# Tuning a nanobody against a YolD-like protein

The surface covered by this nanobody consisted mostly of loops and strands, with charged side chains scattered among nonpolar ones. It belonged to a YolD-like family protein from Paenibacillus, of which the sequence below may be a single domain.

Target sequence: MYAVPKPGKKTKSSRPSRDDFELQELAEKLEEAKESNARLNLTVWRMPEQVQGTIDKLDPGTQRVHIQTRFDGMLKVPFIDILSAERVE

Starting nanobody: EVQLVESGGGVVQPGGSLRLSCAASGSISSIYYRAWYRQAPGKQRELVALISSSGSTRSADSVKGRFTISRVNAKDTVYLQMNSLRPEDTALYYCYMLADEGDDYPVYWGQGTLVTVSS

Co-folded model of the target and the binder:
Amino acid sequence: MYAVPKPGKKTKSSRPSRDDFELQELAEKLEEAKESNARLNLTVWRMPEQVQGTIDKLDPGTQRVHIQTRFDGMLKVPFIDILSAERVE
Amino acid sequence: EVQLVESGGGVVQPGGSLRLSCAASGSISSIYYRAWYRQAPGKQRELVALISSSGSTRSADSVKGRFTISRVNAKDTVYLQMNSLRPEDTALYYCYMLADEGDDYPVYWGQGTLVTVSS
Repeated sequence: MYAVPKPGKKTKSSRPSRDDFELQELAEKLEEAKESNARLNLTVWRMPEQVQGTIDKLDPGTQRVHIQTRFDGMLKVPFIDILSAERVE
Repeated sequence: EVQLVESGGGVVQPGGSLRLSCAASGSISSIYYRAWYRQAPGKQRELVALISSSGSTRSADSVKGRFTISRVNAKDTVYLQMNSLRPEDTALYYCYMLADEGDDYPVYWGQGTLVTVSS
């Protein structure tokens, strides 16, 4: 008999830590991609798969990055949850 | 507290069909993704299919053409139609939802519903 996980409550898990240099490098990469309208493949903490899209806005008021996806609409993700970003093209 | 409840699992013969259902016990705002995962004994949990808030769908190569994920508009539900079932589809199937509730991307998991494909 399979072990059954507990009923569906919010689960806490640790976001991978990054130092200030890594976060600054990420921010610069995202800003460059926004300016060039480059397509990115982003790894976002706890999302079911990588997010592919362009950067619409880096919003300092909400600390969210607005990502325009081709099929999944606009995603507004916390900057700190973006674990990596790579150019697709 | 919101809970996800799966149903529809069972024992079927190879080539058979099952339809899994999942509903939230309360309201979840701004669901970005709904998905089904599965875990067979001794294996890692794997994504089977997902559907986005826009209605777009994707599925694992191992189930393409056989499994279809769907949802009902304006409800916190997700379904998995499983056709042409094979013994390797035997697993505990989990419902998953990722939401945006302001300060985090909360992840909701169901308890799982068992699917056994055997003669």

However believable they seem, the structures and binding effects here were all computed, not measured. Each round introduced one or more mutations into the template, meaning the best design so far, and was judged against it. Residues are numbered sequentially along each chain, without an antibody numbering scheme.

## CDR1 and CDR2 at the target's acidic loops

The first round combined Tyr33 to Arg in CDR1 with Arg58 to Gly in CDR2, and predicted affinity fell. In the template, Tyr33 had rested against the target's Pro48 and Asp72 and hydrogen-bonded to the latter, while Arg58 had formed salt bridges with the target's Glu49 and Asp72. The variant could not be placed reliably, and either mutation might have been responsible.

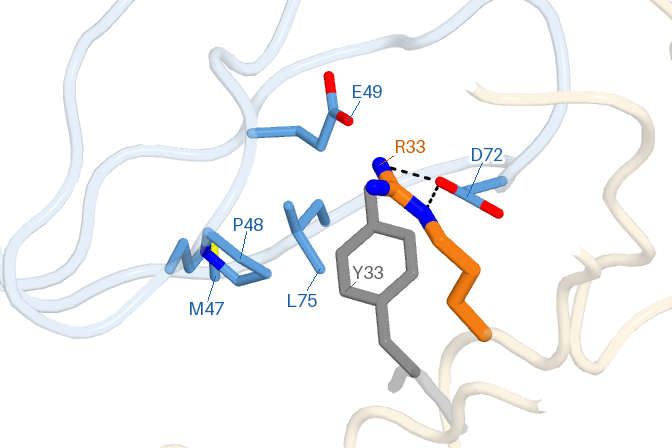
Tyr33 to Arg is shown with the old side chain in gray, the new one in orange, and target residues Met47, Pro48, Glu49, Asp72 and Leu75 in blue. Here and below, any dashes link polar atoms that lie close in one sampled model; only those that persist from model to model count as bonds in the text.

Tyr33 to Arg was then tried alone, and the predicted effect was negative. Even with Arg58 intact, no dependable binding position emerged. An arginine might seem a natural partner for the target's Asp72, but it probably could not replace a ring that offered both a flat packing surface and a well-placed hydroxyl.

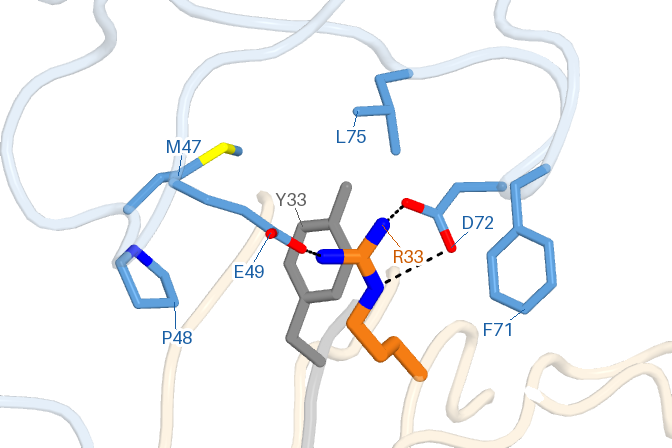
Tyr33 to Arg appears with target residues including Pro48, Phe71, Asp72 and Leu75.

## CDR3 and CDR1 around the target's Arg46, Met47 and Arg64

With Asp104 to Val in CDR3, the modelled interaction got weaker. The aspartate had formed a salt bridge with the target's Arg46, which a nonpolar valine cannot do. Losing that charge pair was a likely cause, although the variant's geometry was too uncertain to confirm it.

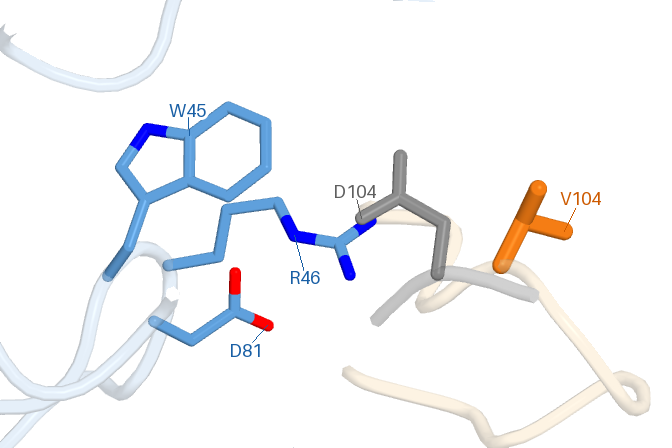
Asp104 to Val is drawn beside the target's Trp45, Arg46 and Asp81.

Changing Tyr32 to Met in CDR1 left predicted affinity about the same. Tyrosine had lain against the target's Leu75 and hydrogen-bonded to the backbone of its Lys76, whereas methionine leaned on the target's Met47. One set of contacts apparently made up for the other, and the starting design remained the template.

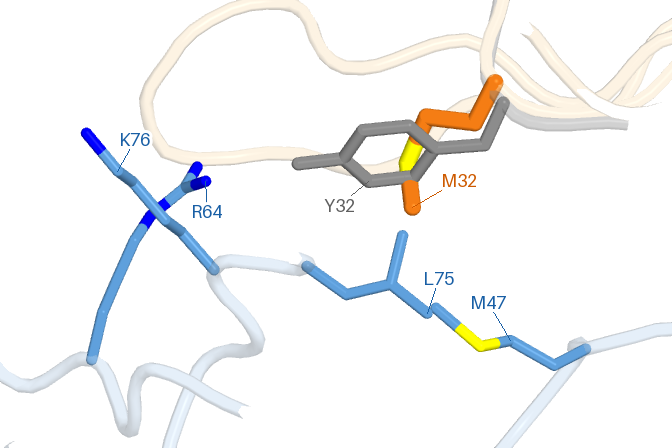
Tyr32 to Met is seen among the target's Met47, Arg64, Leu75 and Lys76.

Next came Pro106 to Val in CDR3, and predicted affinity rose. Proline had only grazed the target's Arg46, and valine made no lasting contact with the target, so direct contacts did not explain the gain. Because proline restricts the backbone, replacing it may have let the loop settle more comfortably. Val106 entered the template.

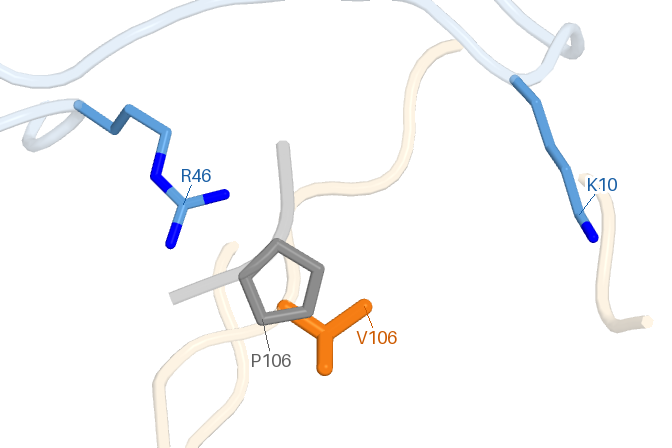
Pro106 to Val is shown with the target's Lys10 and Arg46.

Tyr96 to Arg, at the base of CDR3, made the modelled interaction far weaker. Tyr96 had hydrogen-bonded to the backbone of the target's Arg46 and packed against its Pro48. The variant had no trustworthy placement. Aromatic rings pack well on proline, and a flexible arginine probably lost that fit while bringing positive charge near the target's own arginine.

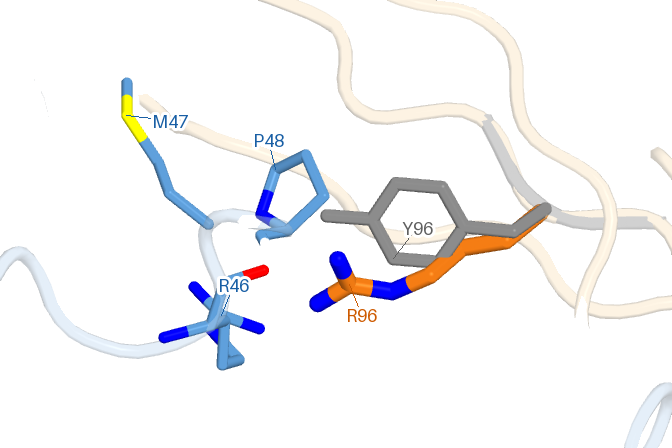
Tyr96 to Arg is laid onto the earlier design's pose, beside the target's Arg46, Met47 and Pro48.

For Leu98 to Arg, also in CDR3, the predicted effect was strongly negative. Leucine had made a hydrophobic contact with the target's Met47, and the new complex could not be modelled with confidence. A charged group is costly to strip of water, and this nonpolar spot presumably offered little in return.

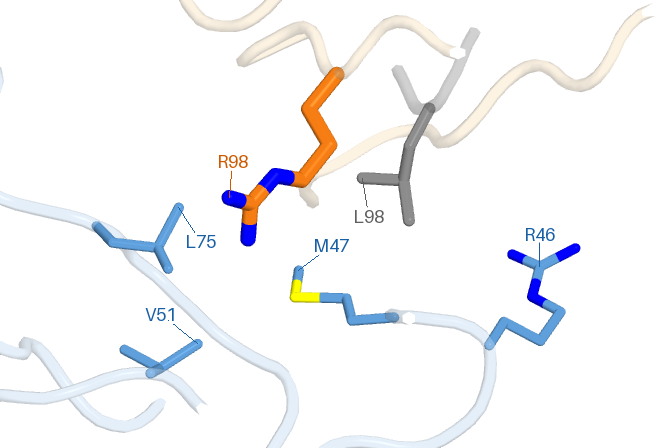
Leu98 to Arg appears with the target's Arg46, Met47, Val51 and Leu75.

Pairing Asp103 to Val with Val106 to Ser in CDR3 strengthened the modelled interaction. Asp103 had scarcely reached the target's Arg64, whereas Val103 hydrogen-bonded to it through its own backbone. Position 106 had no steady target contact before or after. A backbone bond suggested a change in loop shape more than a need for valine, but neither mutation could be credited alone. Both were carried forward.

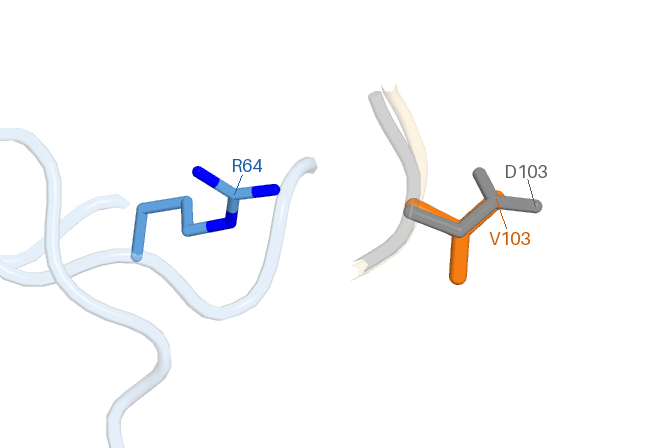
Asp103 to Val is drawn next to the target's Arg64.

## CDR2 and CDR1 along the target's Phe71 to Lys76

Ser54 to Ala in CDR2 had a neutral predicted effect. The serine's hydrogen bond to the backbone of the target's Phe71 gave way to alanine packing against the target's Asp72. That hydroxyl thus seemed dispensable, though the template kept its serine.

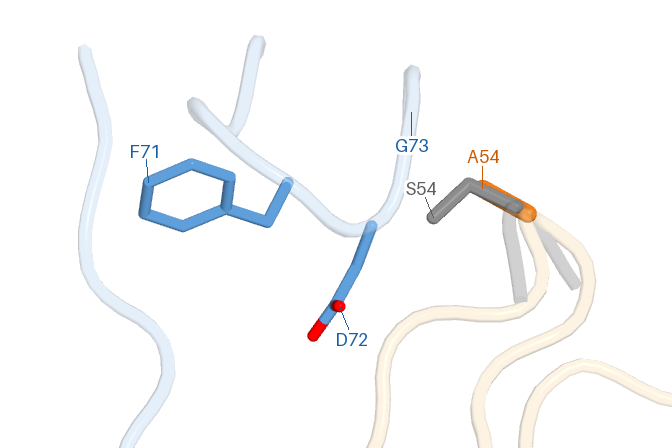
Ser54 to Ala is shown beside the target's Phe71, Asp72 and Gly73.

When CDR1 received Tyr32 to Val, predicted affinity rose. Valine gave up the hydrogen bond to the target's Lys76 backbone and only brushed its Leu75. Elsewhere, the binder's Ser56 recovered hydrogen bonds seen in the starting design, to the target's Phe71 backbone and Asp72. A side chain shorter than tyrosine or methionine may have allowed CDR2 to seat better. Val32 joined the template.

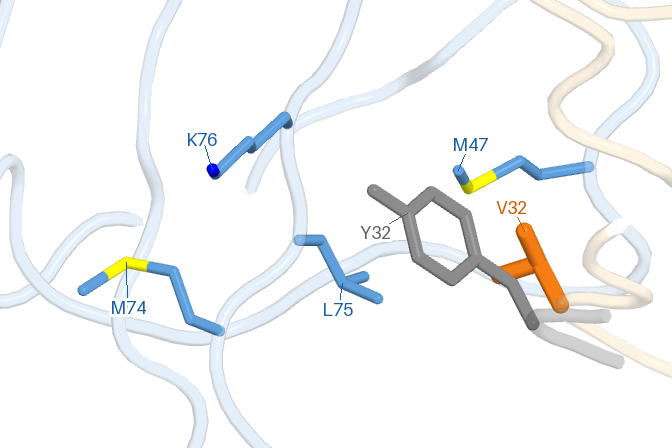
Tyr32 to Val is seen with the target's Met47, Met74, Leu75 and Lys76.

On this new template, Ser54 to Ala was tried again, and the modelled interaction held steady. Alanine lost the bond to the backbone of the target's Phe71 but preserved the packing on its Asp72. A small side chain again appeared sufficient, and Ser54 stayed.

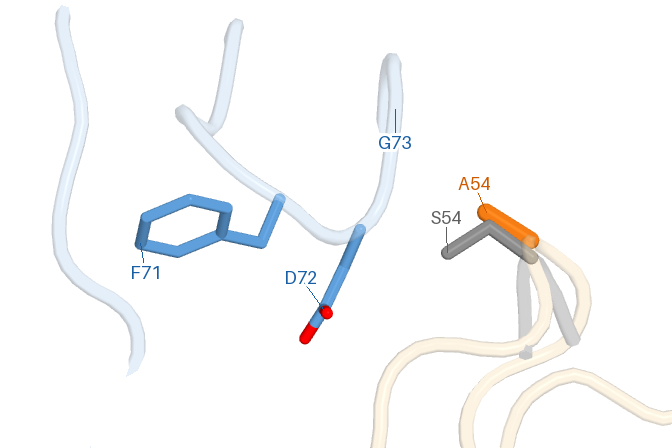
Ser54 to Ala appears with target residues Phe71, Asp72 and Gly73.

## The CDR3 loop and the CDR2 serines

Reverting Val103 to Asp made little difference to predicted affinity. Both residues made only glancing contact with the target's Arg64, so the negative charge brought no salt bridge. The binder's Ser56 also lost its bond to the target's Phe71 backbone, at no evident cost. Val103 remained, though it seemed to contribute little by itself in this template.

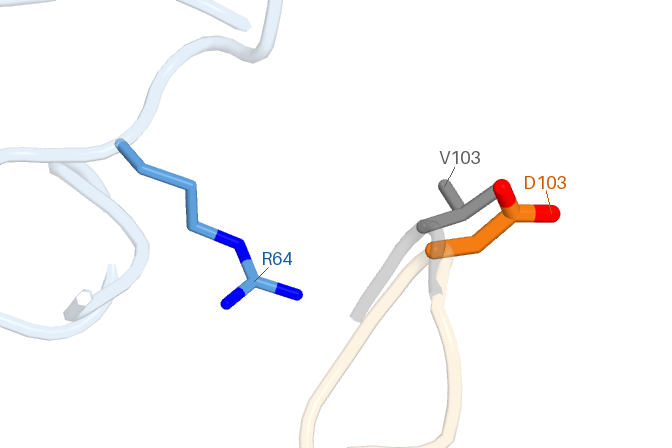
Val103 to Asp is shown near the target's Arg64.

The next round brought together Ser52 to Met and Ser56 to His in CDR2 with Tyr105 to Ser in CDR3, and predicted affinity fell sharply. Both serines had hydrogen-bonded to the target's Asp72, and Ser56 had also engaged its Phe71. Tyr105 had packed against the target's Met47, Val77 and Pro78, with hydrogen bonds to its Arg46 and the backbone of its Lys76. No reliable arrangement was found for the variant. Crowding in CDR2 and loss of the aromatic ring were both plausible causes, but they could not be separated.

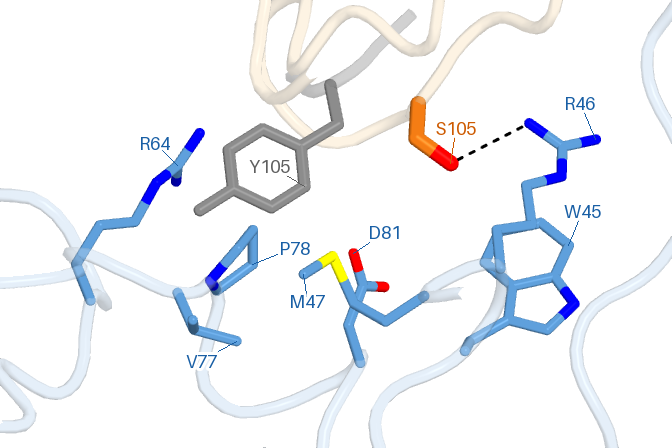
Tyr105 to Ser is drawn among target residues including Arg46, Met47, Val77 and Pro78.

After Val103 to Thr, the modelled interaction was about as strong as before. Threonine's backbone hydrogen-bonded to the target's Arg64, which valine only skimmed in this template. That bond alone was apparently not enough to help, and the mutation was not kept.

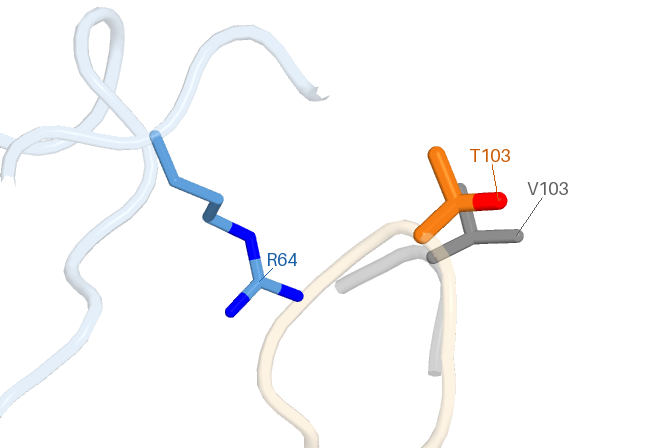
Val103 to Thr appears alongside the target's Arg64.

Asp100 to Glu, Val103 to Trp and Ser106 to Val were made together in CDR3, with a positive predicted effect. Glu100 preserved the salt bridge to the target's Arg64, Trp103 packed against the target's Thr62 and Arg64, and Val106 lightly touched its Arg46. The nanobody shifted position, and its Gly102 lost a backbone hydrogen bond to Arg64. Tryptophan's broad ring can lie along an arginine, which may have supplied packing that aspartate, valine and threonine lacked, but no variant isolated it. All three mutations passed into the template.

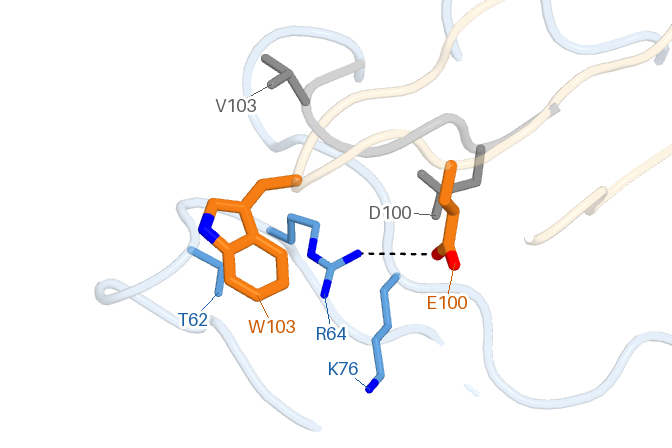
Val103 to Trp and Asp100 to Glu are shown with the target's Thr62, Arg64 and Lys76.

With Ser54 to Asn in CDR2, the modelled interaction became much weaker. Serine had bonded to the backbone of the target's Phe71 and sat against its Asp72, while the variant's placement was uncertain. Since alanine had been tolerated, losing the hydroxyl was an unlikely explanation. More probably, the larger amide did not fit so close to the target's loop.

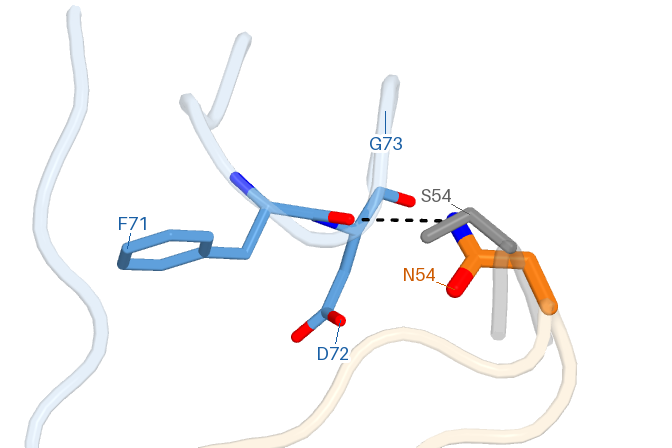
Ser54 to Asn is seen beside the target's Phe71, Asp72 and Gly73.

## The whole interface

The best design carried Tyr32 to Val, Asp100 to Glu, Asp103 to Trp and Pro106 to Val. Its predicted affinity was far higher than that of the starting nanobody, and its interface was modelled with confidence.

Final nanobody: EVQLVESGGGVVQPGGSLRLSCAASGSISSIVYRAWYRQAPGKQRELVALISSSGSTRSADSVKGRFTISRVNAKDTVYLQMNSLRPEDTALYYCYMLAEEGWDYVVYWGQGTLVTVSS

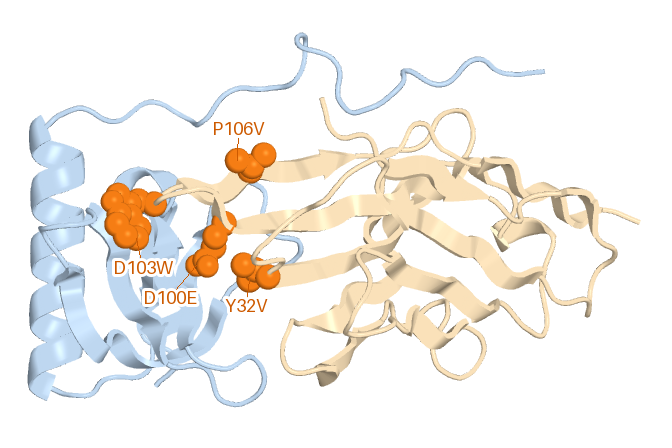
The final complex is shown with the target in pale blue, the binder in pale orange, and side chains that differ from the start as orange spheres.

The predictions favored a binder that covered the target's Met47 and Pro48 with aromatic and hydrophobic side chains, namely Tyr33, Tyr96 and Leu98. Arginine was unfavorable at each. The binder's Tyr105 extended this packing, while its Ser52, Ser56 and Arg58 supplied polar partners for the target's Asp72, although those four were only changed alongside other mutations. Binder position 54 suited a very small residue, accepting serine or alanine but not asparagine. Aspartate was preferred to valine at position 104, even though its early salt bridge was not among the final contacts.

The predicted gains lay around that core. They favored a compact valine at binder position 32, a replacement for proline at 106 and, as part of a combined change, an acidic residue at 100 with a broad aromatic at 103 facing the target's Arg64. Above all, the predictions favored keeping charge out of the packed core and bulk out of position 54.